User: The target is a PqqD family protein from Azospirillum, or possibly one domain of it. Its sequence is MVEDRMETLTPLPHSTLLIRSDDILAAELDGETVLLKIERGAYFGLDDIGGEVWRLLETPLAAGDLYGALSGRYDADAATIESDLAPVLVEMMGEGLIRVAA
The starting antibody Fv is VH: QVQLVQSGAEVKKPGASVKVSCKASGYTFAIYSINWVRQATGQGLEWMGGMSRSSGGSGYAQKFQGRVTMTTNTAISTAYMELSSLRSEDTAVYYCVRQLGFIISPDSGYYFDPWGQGTLVTVSS VL: QSVLTQPPSASGTPGQRVTISCSGSSSNIGSSGVSWYQQLPGTAPKLLIYSNNRRPSGVPDRFSGSKSGTSASLAIGGLQSEDEADYYCAAEDSSLNEPAVFGGGTRLTVL

Predicted starting complex, target first:
Amino acid sequence: MVEDRMETLTPLPHSTLLIRSDDILAAELDGETVLLKIERGAYFGLDDIGGEVWRLLETPLAAGDLYGALSGRYDADAATIESDLAPVLVEMMGEGLIRVAA
Amino acid sequence: QVQLVQSGAEVKKPGASVKVSCKASGYTFAIYSINWVRQATGQGLEWMGGMSRSSGGSGYAQKFQGRVTMTTNTAISTAYMELSSLRSEDTAVYYCVRQLGFIISPDSGYYFDPWGQGTLVTVSS
Amino acid sequence: QSVLTQPPSASGTPGQRVTISCSGSSSNIGSSGVSWYQQLPGTAPKLLIYSNNRRPSGVPDRFSGSKSGTSASLAIGGLQSEDEADYYCAAEDSSLNEPAVFGGGTRLTVL
């Protein structure tokens, strides 16, 4: 792809507001989150952590608050969660499933 | 550095059980699941079990249903695979692997990184 | 039989470009990203390519992956003697409900 998405995202400021992208249908199948981008007819399956991020973003959430919620769930400090979560956020943004609010 | 370090080689008789351990370091153990893959001598790779498409727990390849149990002890960041009723055809190197990949689509998938060093299990009478 | 089909062997001379194919179906390669693993003699497999065409850090750019429909390909450019290894493709399979089904492996010989 021309863009290739090879650039590493600059770490998101903790005040950055994250939201779900528009026009996505979601369903839970056997504990797995399945997403459909309506306009493209594209399907996406999310693993456990991707599904949890998706669910937490049912309402808009600052990045720092997202890390804090997952820190409590996985019993790890927020800095460690931020580091481990970075690839998840990059993939979900790259597929247009979540975005930074303007 | 993310590392998976496995327990040492085992020699077993047919009908016995074996339990292989896999200690993880360098990441938050609970976020990513451990899977198990085996390789008989001179043969290909065979997925045994780990996280299923459902997020709820361990899934096992049909071939191993009823003979394999995969567990974790999160407090010590360790995964275990126990295979019972061993046969000579279970002689193989057993690998633990960390499953990555968060989105399944034509452009994204699960993948395994890193792999443990492998544990040779020999079943002979 | 392996779910994904690879040629059992491939060969090339130093400096050549070699490709290794991996054939599947709509339930695996057609619907999920493909990964490739290199296994040097006597060692554990190592991730080479993920999500069809992405390289993890430390893998030389002479390794590349591609996919068309239900088939994937690994290309090795500038072939070197240390590339002599077994190569495995893998993909999730929705009909088996398995996060990885593997190809049978391709033994690459560098002549």
Where does it sit?

Expert: It covers an acidic and hydrophobic surface, with CDR-H3 along the strand around Gly45 and CDR-H1 against the helices bearing Tyr74 and Asp84. Antibody residues carry H: or L: for heavy or light chain, target residues have no prefix, and numbering is sequential along each chain. Every structure here, and every gain, loss or tie, is computed rather than measured. Each variant is built on and compared with the reference, the best design so far.

User: What does H:Thr28Asn/H:Ser108Ile do?

Expert: It scores below the reference. In the starting design, H:Thr28 in CDR-H1 hydrogen-bonds to Asp84 through both backbone and side chain, and H:Ser108 in CDR-H3 bonds to Glu95. Losing these hydroxyls may matter, but the variant cannot be placed reliably, and neither mutation can be singled out.

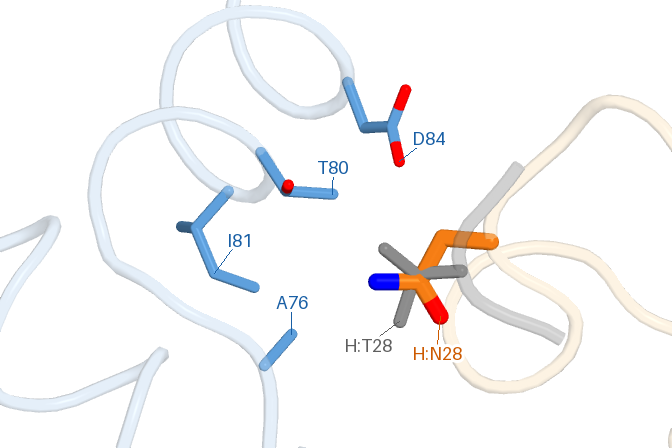
H:Thr28Asn near Ala76, Thr80, Ile81 and Asp84, with the old side chain gray, the new one orange and target residues blue. Only one of the repeated predictions is pictured each time, with dashes for its possible hydrogen bonds; the text follows the consensus of the predictions, so the two can differ.

User: And H:Ser55His, in CDR-H2?

Expert: It is computed to be neutral. The serine only grazes Asp30, Gly31 and Glu32, and the histidine finds no lasting partner, so little seems to be at stake.

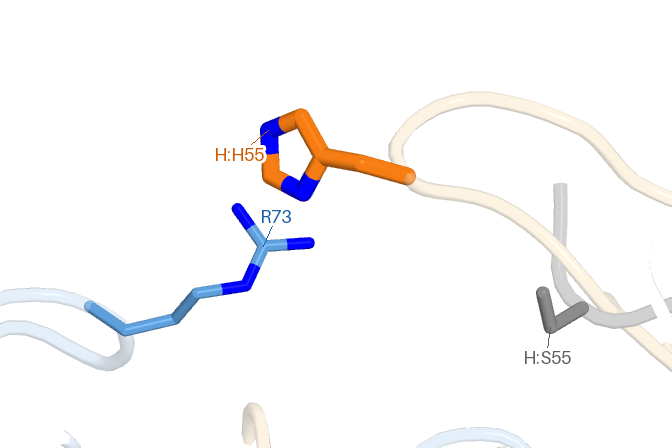
H:Ser55His with Arg73, the old binder overlaid on the new pose.

User: How about H:Arg53Lys/H:Ile103Leu?

Expert: The pair scores level with the reference. In CDR-H2, the salt bridge from H:Arg53 to Glu32 gives way to a glancing lysine contact with Asp48. In CDR-H3, H:Leu103 keeps the isoleucine's packing on Phe44, Leu46, Glu91, Glu95 and Leu97, but loses Met92. The pose shifts, and the tie suggests the salt bridge is dispensable.

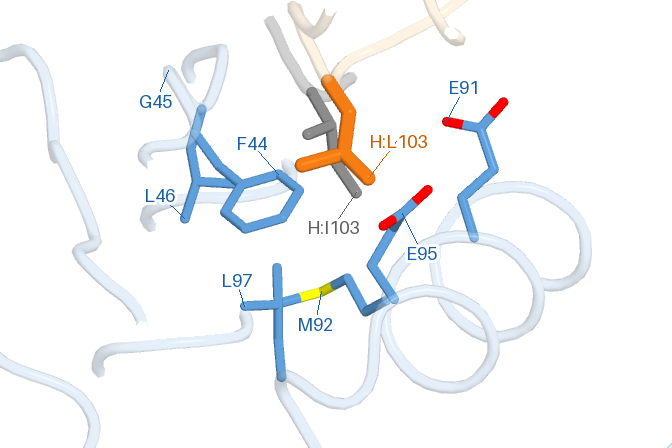
H:Ile103Leu among Phe44, Leu46, Glu91, Met92, Glu95 and Leu97.

User: What about H:Ile104Lys?

Expert: This mutation is computed to be favorable and becomes the reference. The CDR-H3 backbone here still hydrogen-bonds to the backbone of Gly45, and the lysine adds packing against that residue. A positive charge may also suit the acidic surface, although no salt bridge appears.

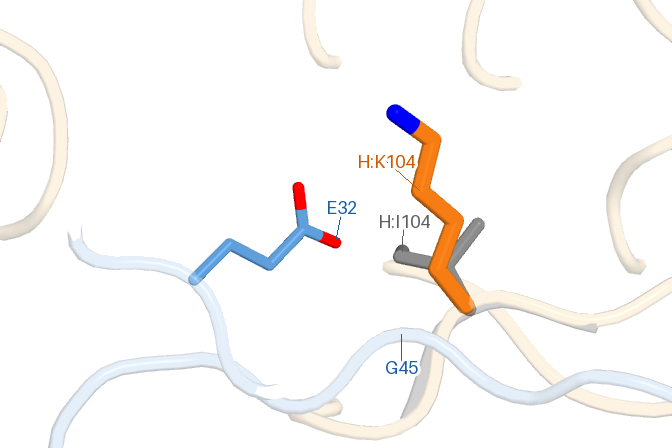
H:Ile104Lys with Glu32 and Gly45.

User: What happens with H:Phe102Ser?

Expert: It scores far above the reference and is carried forward. The phenylalanine packs on Asp47, Pro87, Val88 and Glu91. Serine keeps the backbone bond to Asp47 and the Val88 contact, adds a side-chain hydrogen bond to Asp47, and bonds through its backbone to Glu91. H:Tyr111 loses its own bond to Glu91. A small hydroxyl probably fits between two carboxylates better than a bulky nonpolar ring.

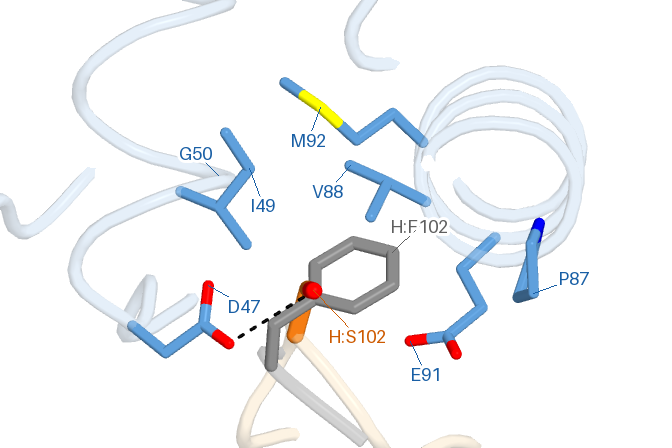
H:Phe102Ser with Asp47, Pro87, Val88 and Glu91.

User: And H:Arg53Ser?

Expert: The computed effect is neutral. In this reference the arginine merely brushes Asp48, and serine makes no consistent contact, while H:Tyr111 regains its bond to Glu91. Position 53 appears to contribute little.

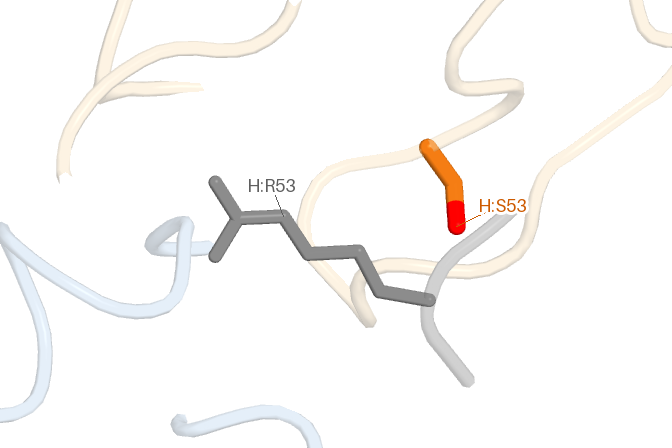
H:Arg53Ser, with the old binder overlaid on the new pose and no target residue close enough to draw.

User: How does H:Ala30Tyr fare?

Expert: It is computed to be strongly unfavorable. Like the alanine, this CDR-H1 tyrosine packs on Tyr74, but neighboring H:Ile31 loses contact with Asp84, while H:Tyr110 gains packing on Asp47. The ring may crowd the loop, though these modest changes do not fully explain the drop.

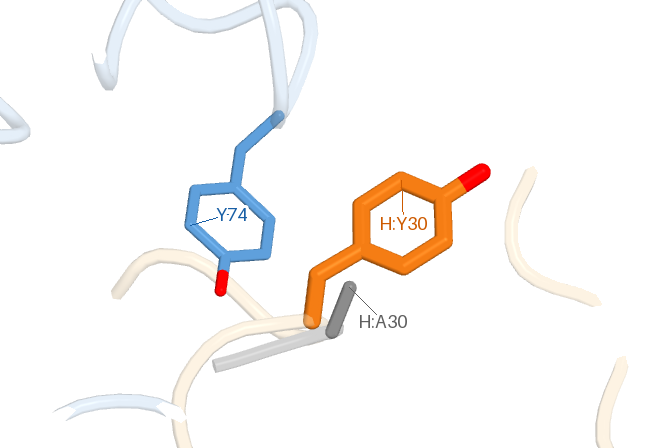
H:Ala30Tyr beside Tyr74.

User: What about H:Tyr27Arg/H:Ala30Ile?

Expert: This variant scores far below the reference. The pose shifts: H:Arg27, replacing a tyrosine that skims Asp84, forms a salt bridge with Asp75 and a backbone bond to Thr80, and H:Phe29 packs on Ile49, Tyr74 and Ile81. However, position 30 leaves Tyr74 and only grazes Asp84, H:Ile31 loses Ile49, and H:Thr28 loses its Ala76 packing and backbone bond to Asp84. The new contacts apparently cannot replace the original CDR-H1 seating, and either mutation could be responsible.

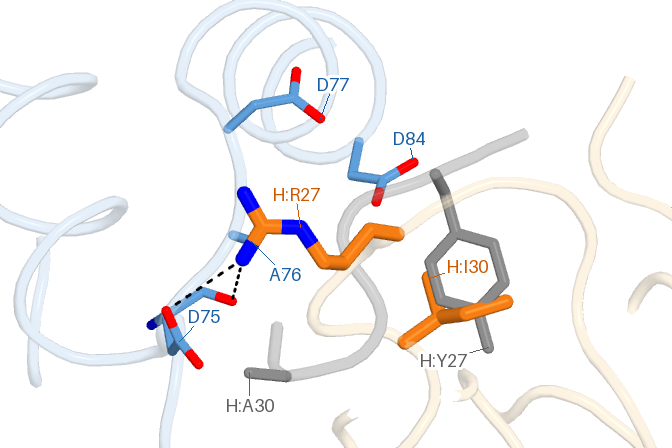
H:Tyr27Arg/H:Ala30Ile with Asp75, Ala76, Asp77 and Asp84, the old binder overlaid on the new pose.

User: And H:Thr28Ser/H:Gly101Val?

Expert: The combination is computed to be strongly unfavorable. In the reference, H:Thr28 packs on Ala76 and bonds to Asp84, while H:Gly101 in CDR-H3 lightly touches Asp47 and Glu91. Serine gives up a methyl group and valine adds bulk, but with no dependable pose for the variant, the cause stays open.

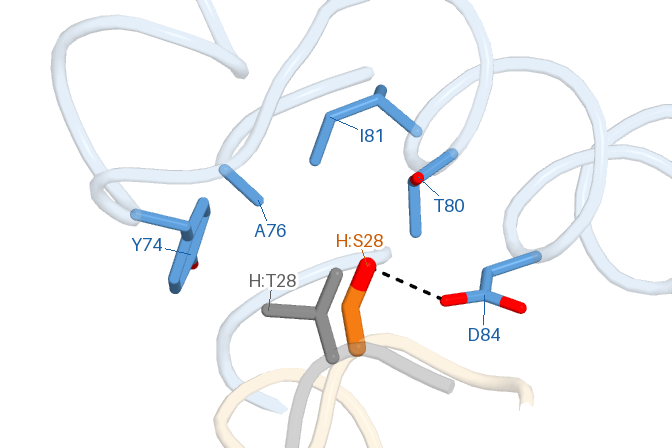
H:Thr28Ser near Tyr74, Ala76, Thr80, Ile81 and Asp84.

User: What does H:Tyr32Phe/H:Ile103Val do?

Expert: It scores above the reference, and both mutations are kept. In CDR-H1, H:Phe32 gives up the tyrosine's hydrogen bond to the Asp84 backbone, but packs on Asp84 as well as Val88. H:Val103 retains the isoleucine's contacts, picks up Leu46 and adds a backbone bond to Glu91. Elsewhere, H:Tyr111 bonds to Glu91 and L:Arg55 forms a salt bridge with Asp4. Slightly smaller side chains may let the loops settle closer, though the credit cannot be divided between them.

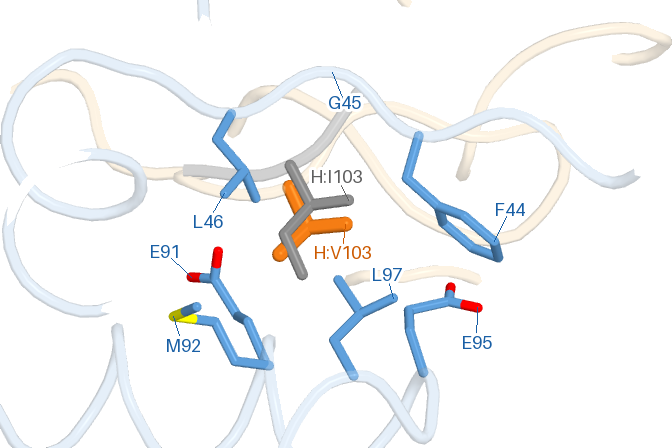
H:Ile103Val among Phe44, Leu46, Glu91, Met92, Glu95 and Leu97.

User: How about L:Arg55Leu, in CDR-L2?

Expert: It scores about the same as the reference. The salt bridge to Asp4 disappears and leucine just brushes Arg5, which suggests this peripheral charge pair adds little.

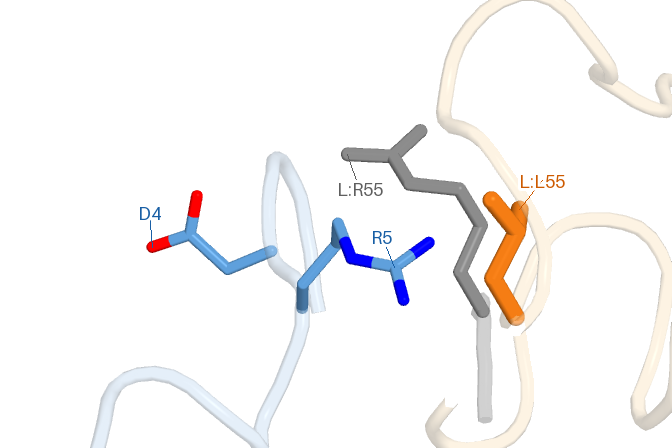
L:Arg55Leu with Asp4 and Arg5.

User: And its neighbor, L:Arg54Leu?

Expert: This is computed to be neutral. A faint contact with Gly94 is exchanged for packing on Arg5, and H:Asp107 no longer sits close to the like-charged Glu95. Neither change yields a net benefit.

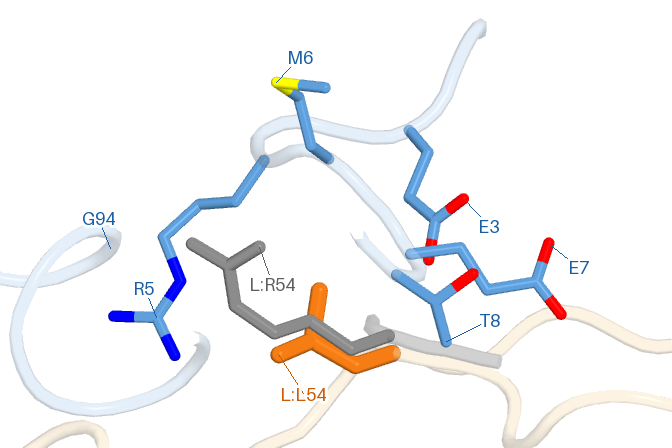
L:Arg54Leu near Glu3, Arg5, Met6 and Gly94.

User: What happens with H:Gly101Asp?

Expert: The variant scores far below the reference. Like glycine, aspartate only grazes Asp47 and Glu91, but three hydrogen bonds vanish: H:Ser102's side chain to Asp47, H:Ser105 to Glu95 and H:Tyr111 to Glu91. H:Thr28 does gain packing on Ile81. Repulsion between carboxylates is plausible, but since the variant with valine here also fares badly, the loop may need glycine's size or flexibility.

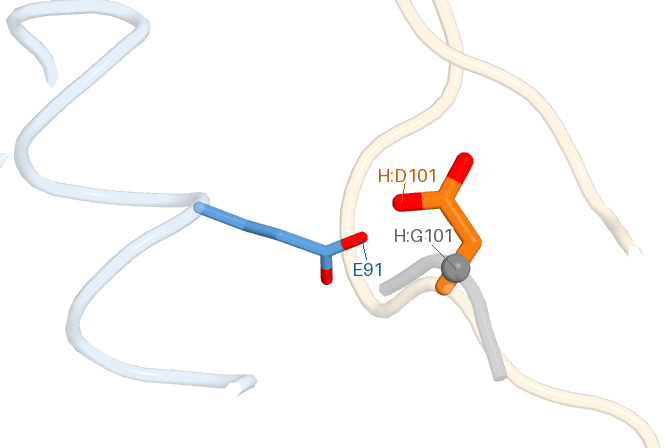
H:Gly101Asp beside Glu91.

User: What about L:Arg54Ile/L:Pro56Asn?

Expert: The pair ties with the reference. Position 54 trades a light touch on Gly94 for one on Arg5, and position 56 has no stable contact before or after. L:Arg55 loses its salt bridge to Asp4, again at no evident cost.

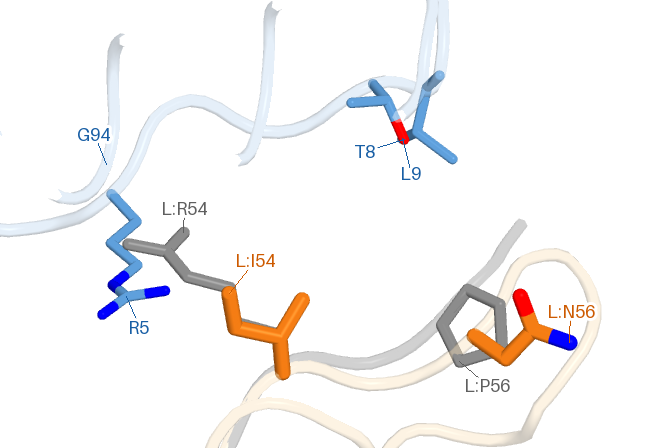
L:Arg54Ile/L:Pro56Asn with Arg5, Thr8, Leu9 and Gly94.

User: And H:Asp107Glu?

Expert: It is computed to be neutral. The CDR-H3 aspartate lies close to the like-charged Glu95, whereas glutamate makes only marginal contact with it. The negative charge remains, which may be why little changes.

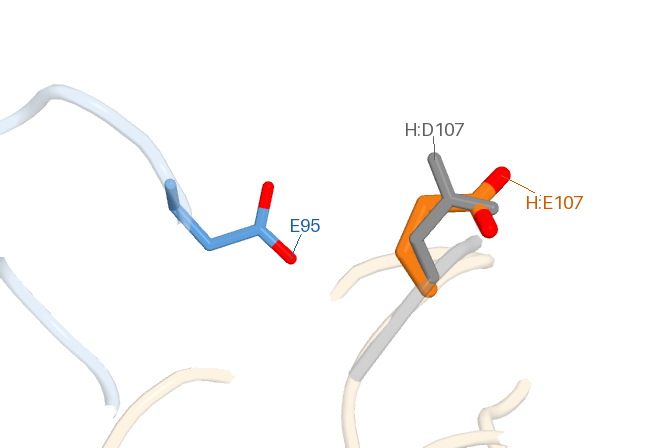
H:Asp107Glu beside Glu95.

User: Which design is best overall?

Expert: The one carrying H:Tyr32Phe/H:Phe102Ser/H:Ile103Val/H:Ile104Lys, which scores far above the start and has a confidently predicted interface. Its sequence is VH: QVQLVQSGAEVKKPGASVKVSCKASGYTFAIFSINWVRQATGQGLEWMGGMSRSSGGSGYAQKFQGRVTMTTNTAISTAYMELSSLRSEDTAVYYCVRQLGSVKSPDSGYYFDPWGQGTLVTVSS VL: QSVLTQPPSASGTPGQRVTISCSGSSSNIGSSGVSWYQQLPGTAPKLLIYSNNRRPSGVPDRFSGSKSGTSASLAIGGLQSEDEADYYCAAEDSSLNEPAVFGGGTRLTVL

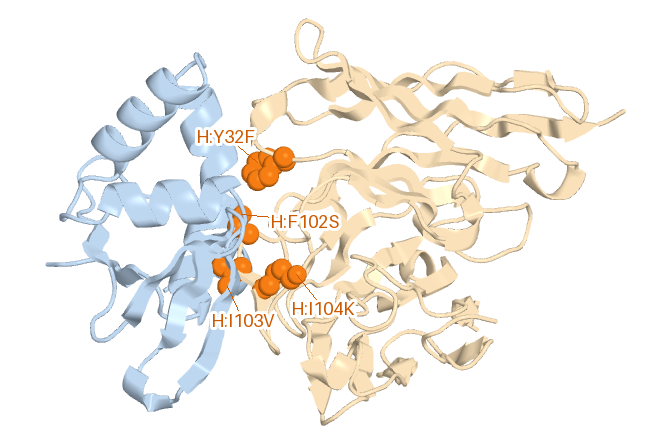
The final complex, with the target pale blue, the binder pale orange and side chains that differ from the start as orange spheres.

User: So what does this target want from a binder?

Expert: The predictions favor a CDR-H3 whose backbone pairs with Gly45 and Asp47. They favor glycine at H:101, a small hydroxyl at H:102 for Asp47, a compact hydrophobic residue at H:103 against Phe44, Leu46, Met92 and Leu97, and lysine over isoleucine at H:104. Hydroxyls at H:105, H:108 and H:111 meet Glu95 and Glu91, though their individual worth is untested.

In CDR-H1, the favored arrangement has H:Thr28 bonded to Asp84, a small H:Ala30 against Tyr74, H:Ile31 on Ile49 and an aromatic H:Phe32 on Val88. The CDR-H2 and CDR-L2 positions tried seem tolerant, and their salt bridges expendable. The predictions argue against bulk at H:30, a large nonpolar ring at H:102, an acid at H:101, and changes that pull H:Thr28 away from Asp84.